A tryptophan on a loop was the landmark of this site on the target, a CZB domain-containing protein. The starting nanobody lay against that loop and across the neighbouring helical surface.

Target sequence: MDKVDLDRQIKDAVGAHGCWKLQLKEAVATGKLPWSAEQISQDDQCTFGKWLVKLRQDPEIGDSPYFRAVAQAHSRFHQAAGHIATCVEKNRRDAAAELLSSGDFQKIADRLGKAIIDWRKSLH

Starting nanobody: QLQLVESGGGLVQAGGSLRLSCTASGSVVSMGWFRQGPGKEREFVAVIFMEGGTAYYVDSVKGRFTISRDNAKNTLYLQMNSLKSEDTAVYYCAADTPGPPFEFYWGKGTRVTVSS

Predicted structure:
């Protein structure tokens, strides 16, 4: 695995996923999302998720507990975002706002970020 | 493929101002700015959402930076006032599209250097 490509993939993924609290906050305010809750929930349709699926097939990478932690945290992130998006689709903005403000989504986001940092360190 | 073209970077003295621009080649859901300073990780600066028009900023630039968009020109602006040496970075335009979620398209970046 090329180190330059790894760094780029992680940097792009952190940027693309890291703003999703703001994306969901905006969706609560407007009552609209340009994507379905089902699309948001799927952890293997974004570029990062597809990349993790490919890497999992390599036993040296896929058997790593650090890689598994990233894959698990990424899946939980999509599930949490998708749940909030479902509330928006069902016009339950108060429920969606409460899910965002509770801090639980931010904790899930932080775990993904931490897992990615630990994974990068393990590959040095 | 969505293309993002930044402009407006340069050398400026502390306390000065710059205006960055980013033109998108297609439809976007949100557009924003990230920056990467010397020896640092890429960090969020600001984002504006097309549907609601809401803007969000990192705390360190609030009151100094203003993000805005000209929808007719499909162009994002970042007005940077009261610039500080810690604002020195390569500034990247980023956008997501109505396509798959969790995808950003990135510009090549424009360099901002703030001298004392």
């Amino acid at each position: 695995m090329d180190k330059v490509d790894l760094d780029r993939q992680i940097k792009d993924a952190v940027g693309a996923h890291g703003c999703w609290k703001l994306q969901l906050k905006e969706a609560v305010a407007t009552g609209k999302l340009p994507w379905s809750a089902e699309q948001i929930s799927q952890d293997d349709q974004c570029t990062f998720g597809k990349w993790l699926v490919k890497l999992r097939q390599d036993p040296e990478i896929g058997d790593s507990p650090y890689f598994r932690a990233v894959a698990q945290a990424h899946s939980r992130f999509h599930q949490a975002a998708g749940h909030i998006a479902t509330c928006v689709e069902k016009n339950r903005r108060d429920a969606a706002a409460e899910l965002l403000s509770s801090g639980d989504f931010q904790k899930i986001a932080d775990r993904l970020g931490k897992a990615i940092i630990d994974w990068r360190k393990s590959l040095h | 493929q969505l293309q993002l073209v930044e402009s407006g970077g340069g050398l400026v003295q502390a306390g000065g101002s710059l205006r960055l621009s980013c033109t998108a080649s297609g439809s976007v859901v949100s557009m924003g700015w990230f920056r990467q300073g010397p020896g640092k990780e890429r960090e969020f600066v600001a984002v504006i959402f097309m549907e609601g028009g809401t803007a969000y900023y990192v705390d360190s630039v609030k009151g100094r930076f203003t993000i805005s968009r000209d929808n007719a020109k499909n162009t994002l602006y970042l007005q940077m006032n009261s610039l500080k040496s810690e604002d020195t970075a390569v500034y990247y335009c980023a956008a997501d599209t109505p396509g798959p979620p969790f995808e950003f398209y990135w510009g090549k970046g424009t360099r901002v250097t703030v001298s004392s």

The tryptophan was target W35. Numbering runs sequentially along each chain and follows no antibody scheme. Every structure and outcome here was computed, and nothing was measured. Each variant was made from the best design so far, called the template.

## Variant 1: F49S

Binder F49, which rested against target L22, Q23 and E26, was replaced with serine. The variant scored far below the template. It could not be placed reliably on the target, so the explanation is an inference: serine was probably too small and polar to cover that stretch of helix.

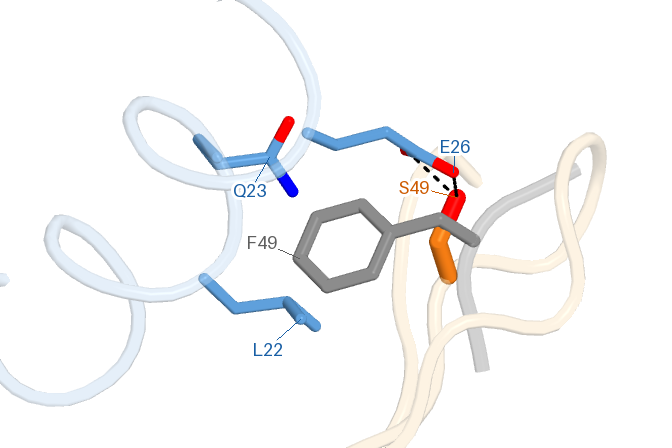
F49S beside target L22, Q23 and E26, with the old side chain gray, the new one orange and target residues blue. The close-ups each come from a single predicted structure, whose polar contacts are dashed; only those that persist from model to model count as bonds in the text.

## Variant 2: P101L

Leucine replaced binder P101, which sat among target W20, W35, Q39 and I40. Predicted binding was much weaker, and no dependable binding geometry emerged. Proline may have both stiffened the binder loop and fitted a space that the longer leucine could not.

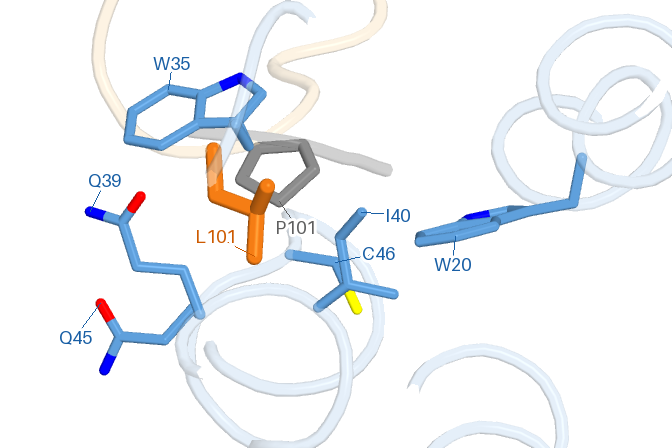
P101L with target W20, W35, Q39 and I40 among the surrounding residues.

## Variant 3: Y56I

Binder Y56 lay against target L22 and K25 and was changed to isoleucine. This scored well below the template. I56 only grazed L22 and lost K25, suggesting that a short, branched side chain could not span the leucine and the lysine's hydrocarbon stem as the ring had.

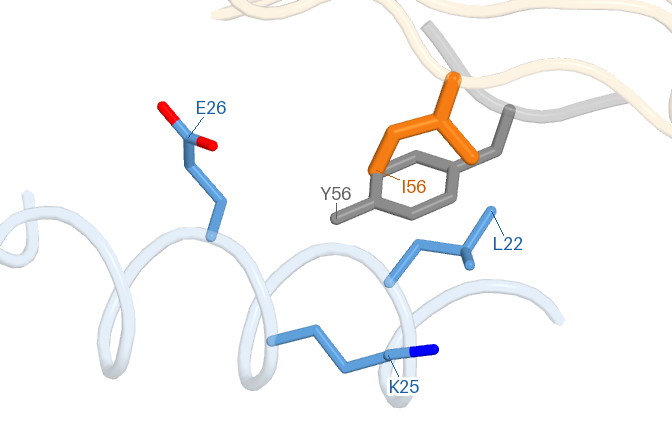
Y56I next to target L22, K25 and E26.

## Variant 4: G99K

Lysine took the place of binder G99, whose backbone hydrogen-bonded to target W35. The result was far weaker predicted binding. K99 hardly reached W35, and the backbone bond passed to binder P98. Binder P101 also lost target I40, although binder T54 gained packing on target E26. Glycine probably allowed a loop shape that was harder to adopt with a side chain.

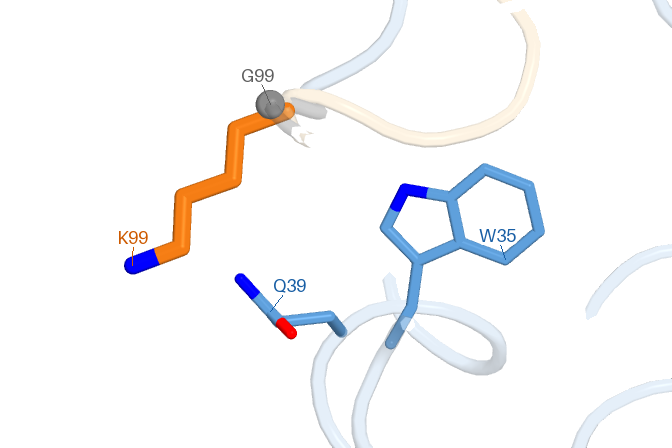
G99K near target W35 and Q39.

## Variant 5: D96I

Binder D96 hydrogen-bonded to target Q23 and leaned on target W35. With isoleucine there, the design scored far below the template.

I96 kept the W35 contact, but its side chain could form no hydrogen bond. The loop also rearranged: the backbone bond to W35 moved from binder G99 to P98, and binder P101 traded target W20 for K50. Further off, binder F44 lost target C19, while binder T54 settled against target E26. Both the missing bond and these shifts may have contributed.

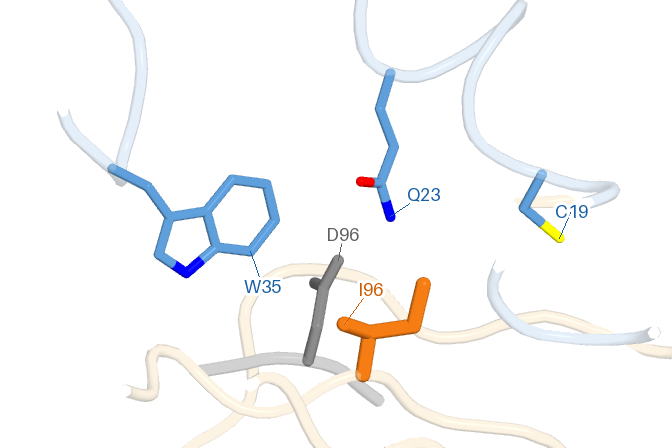
D96I with target C19, Q23 and W35.

## Variant 6: F102L

Binder F102, nested among target H17, W20, I40, F77 and H78, became leucine. Predicted binding weakened sharply, and the complex could not be modelled with confidence. Hydrophobicity alone seemed insufficient in this aromatic pocket, which probably needed the size and flat face of a ring.

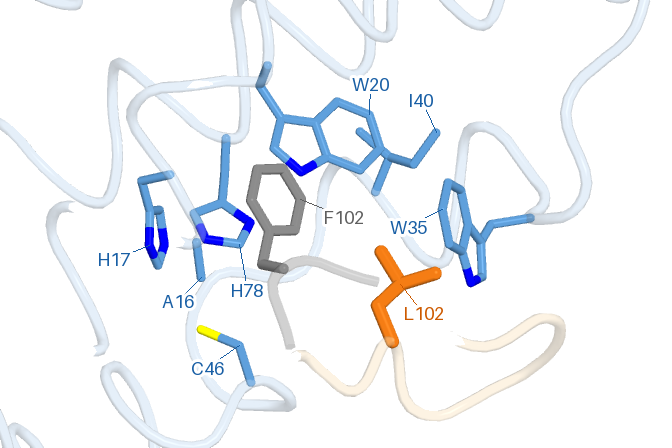
F102L laid onto the template's pose, with target residues including H17, W20, I40 and H78.

## Variant 7: D96E

Glutamate lengthened binder D96, the partner of target Q23 and W35, by one methylene while keeping its charge. The variant fell far below the template and had no trustworthy placement. Perhaps the longer reach pushed the charge somewhere it was poorly accommodated, but there were no contacts to confirm this.

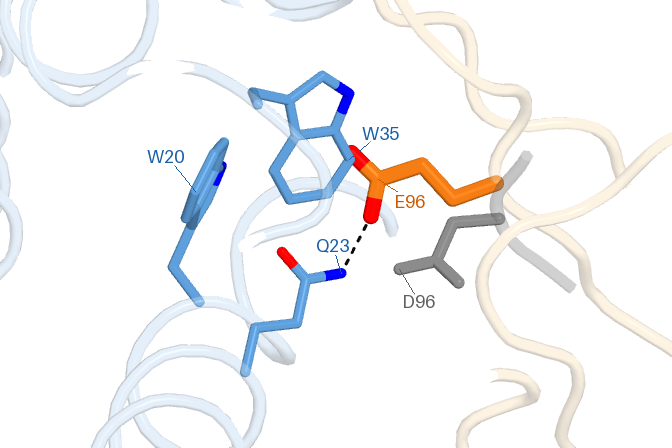
D96E beside target W20, Q23 and W35.

## Variant 8: F102Q

Glutamine was substituted for binder F102 in the pocket formed by target H17, W20, I40, F77 and H78. It scored far below the template, leaving the binding mode unresolved. Burying an amide there was likely costly, and, like leucine, glutamine lacked an aromatic ring.

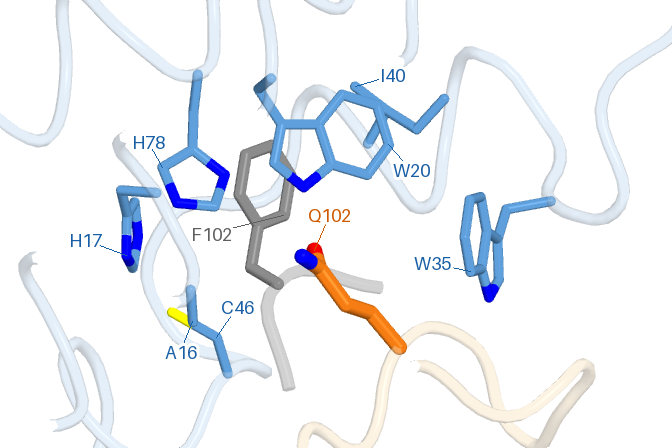
F102Q superimposed on the template's pose, with target residues including H17, W20, I40 and H78.

## Variant 9: D96W

Tryptophan replaced binder D96 alongside target Q23 and W35. Predicted binding was weaker, though the drop was smaller than with isoleucine or glutamate. W96 pressed against target C19, W20 and W35 without bonding to Q23, and the surrounding contacts shifted as they had with D96I. The broad ring may have repaid part of that cost through extra packing.

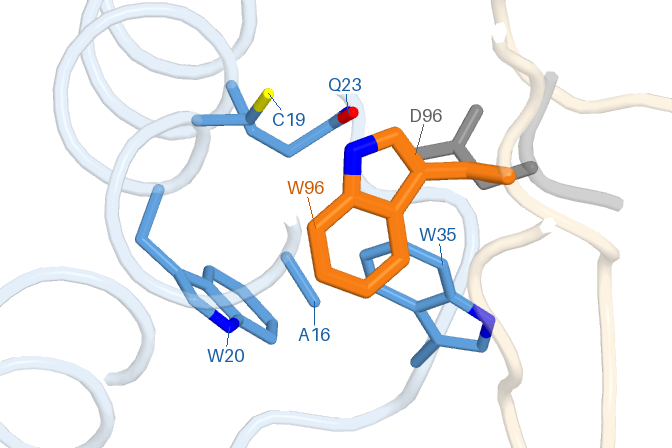
D96W among target A16, C19, W20, Q23 and W35.

## Variant 10: D96Q

Binder D96, with its bond to target Q23 and its contact with W35, was exchanged for neutral glutamine. The variant scored about level with the template and was not carried forward.

Q96 only brushed target W20, Q23 and W35, and binder T97 lost its backbone bond to W35. The Q23 bond therefore appeared dispensable. Glutamine may have been tolerated because it left binder G99 and P101 on their partners without extending a charge as glutamate did, though the contacts did not fully explain the tie.

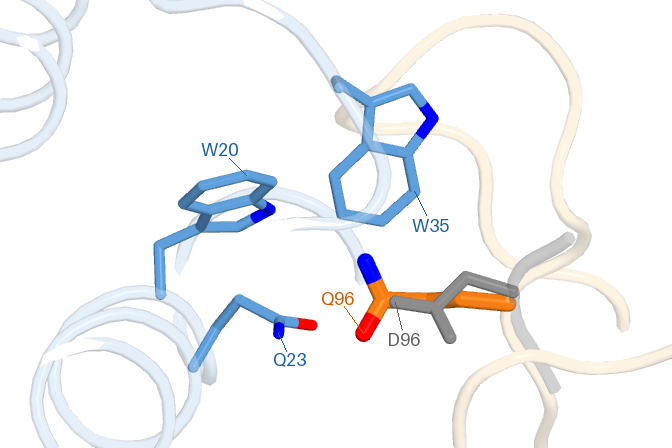
D96Q near target W20, Q23 and W35.

## Variant 11: F49N

Asparagine replaced the ring of binder F49 over target L22, Q23 and E26. Much weaker predicted binding followed, with no reliable model of the complex. As with serine, a small polar group was apparently a poor substitute for a broad nonpolar face.

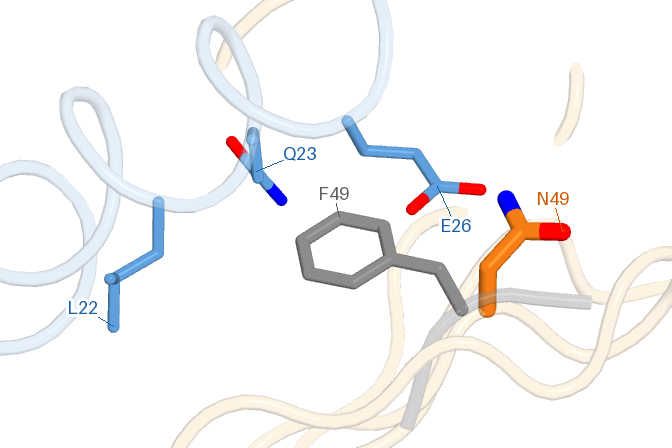
F49N facing target L22, Q23 and E26.

## Variant 12: E103K

Binder E103 touched target C46 and T47 and hydrogen-bonded to both the backbone and side chain of T47. Changing it to lysine put the design far below the template. Its position on the target was uncertain, but lysine's ammonium group cannot accept hydrogen bonds, so the carboxylate's hold on T47 was presumably lost.

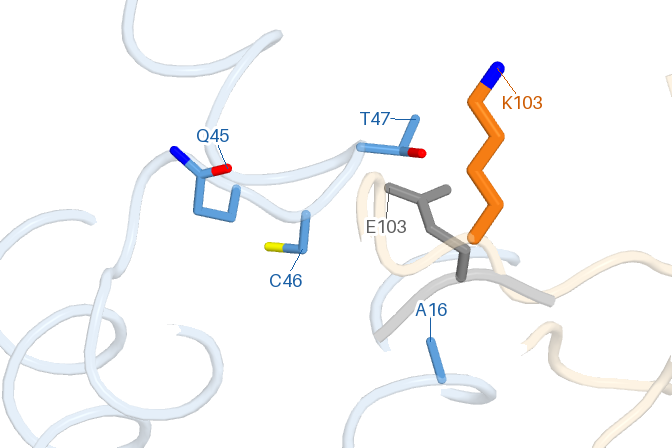
E103K with target A16, Q45, C46 and T47.

## Variant 13: G99Y

Tyrosine was placed at binder G99, where the backbone had bonded to target W35. This variant scored below the template. Y99 merely skimmed target W35 and Q39, and binder E103 lost its packing on target T47. As with lysine, binder P98 took over the W35 bond and binder T54 gained packing on target E26. Both substitutions suggested that this turn fitted best with glycine.

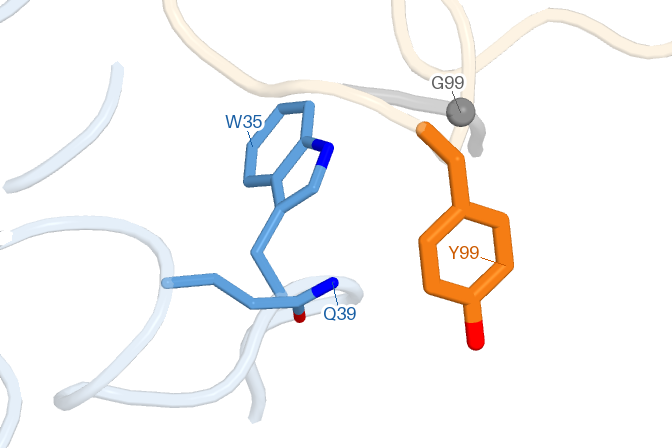
G99Y alongside target W35 and Q39.

## Variant 14: D96Y

Binder D96, in contact with target Q23 and W35, was changed to tyrosine. Binding was predicted to be weaker. Y96 hydrogen-bonded to the backbone of target A16 and lay against A16, Q23 and W35, yet it brought the same rearrangement as isoleucine and tryptophan. The new contacts probably offset only part of the disturbance around binder G99 and P101.

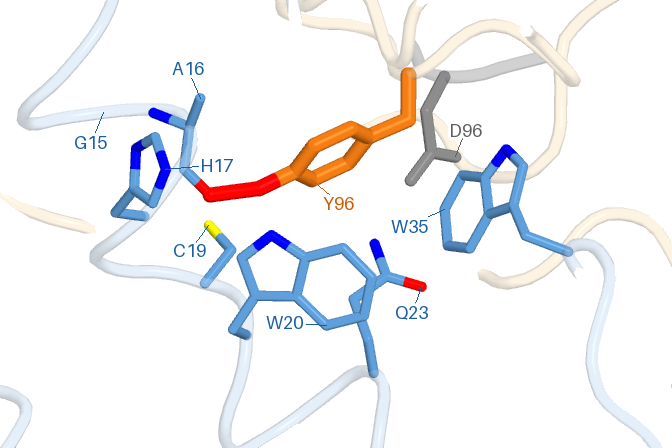
D96Y with target residues including A16, Q23 and W35.

## Variant 15: G52S

Serine replaced binder G52, which had made only glancing contact with target E26 and T30. The variant scored above the template and took its place. S52 hydrogen-bonded to target E26, while binder F34 lost its contact with target C19. A small hydroxyl donor within reach of a carboxylate was the likely source of the gain.

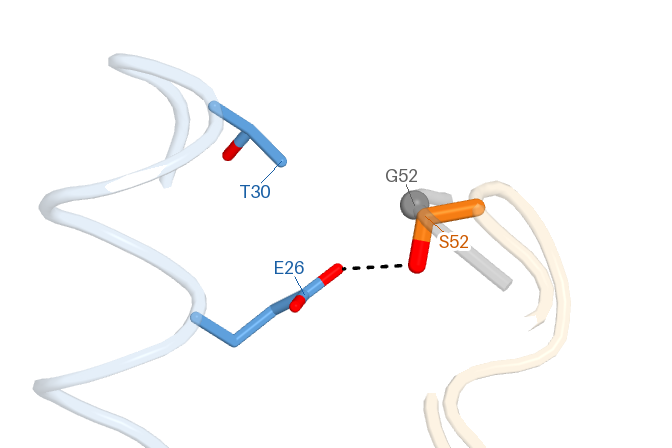
G52S next to target E26 and T30.

## Variant 16: E103D

On the template carrying G52S, aspartate shortened binder E103, which had touched target C46 and hydrogen-bonded to T47. Predicted binding was stronger, and the substitution was kept.

D103 preserved the packing on C46 and T47 and the bonds to the threonine's backbone and side chain. Binder F102 now also reached target C46 and A81, and binder F34 regained target C19. The shorter side chain may have drawn the loop closer and seated the neighbouring ring more fully in its pocket.

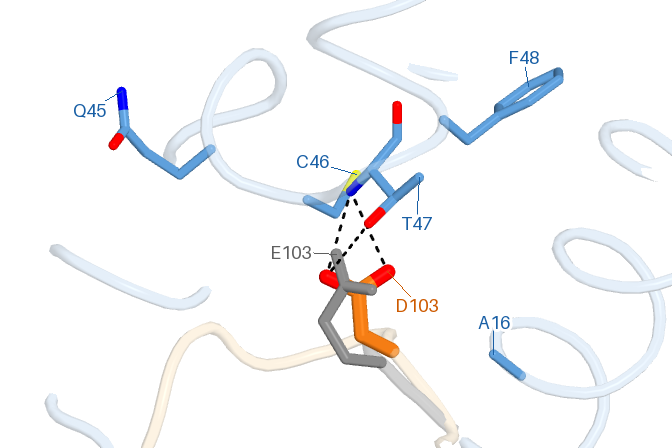
E103D among target A16, Q45, C46, T47 and F48.

## The resulting design

The best design overall was G52S+E103D. It scored far above the starting nanobody, and its interface was predicted with confidence.

Final sequence: QLQLVESGGGLVQAGGSLRLSCTASGSVVSMGWFRQGPGKEREFVAVIFMESGTAYYVDSVKGRFTISRDNAKNTLYLQMNSLKSEDTAVYYCAADTPGPPFDFYWGKGTRVTVSS

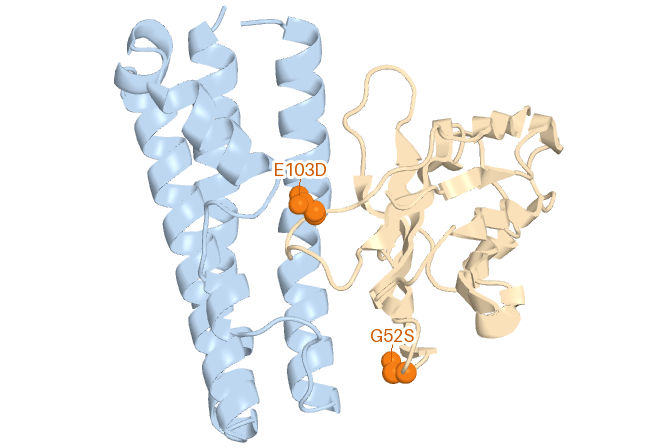
The whole final complex, with the target pale blue, the binder pale orange and the G52S+E103D side chains as orange spheres.

## What this target wanted

The predictions favored a closely fitted binder loop from positions 96 to 103. It did best with glycine at 99 bonding through its backbone to target W35, proline at 101 against target W20 and W35, and phenylalanine at 102 in the aromatic pocket. Position 103 suited a carboxylate facing target T47, with aspartate ahead of glutamate, while 96 accepted aspartate or glutamine. Along the target helix bearing L22, K25 and E26, the favored binder residues were aromatics at 49 and 56 and a small hydrogen-bond donor, serine, at 52.

The predictions argued against replacing the binder's rings at 49, 56 or 102 with smaller nonaromatic groups, putting leucine at 101, adding a large side chain at 99 or reversing the charge at 103. At 96 they disfavored glutamate and bulky hydrophobic or aromatic residues, even those that added contacts. The predicted gains came from small adjustments that left the main anchors in place.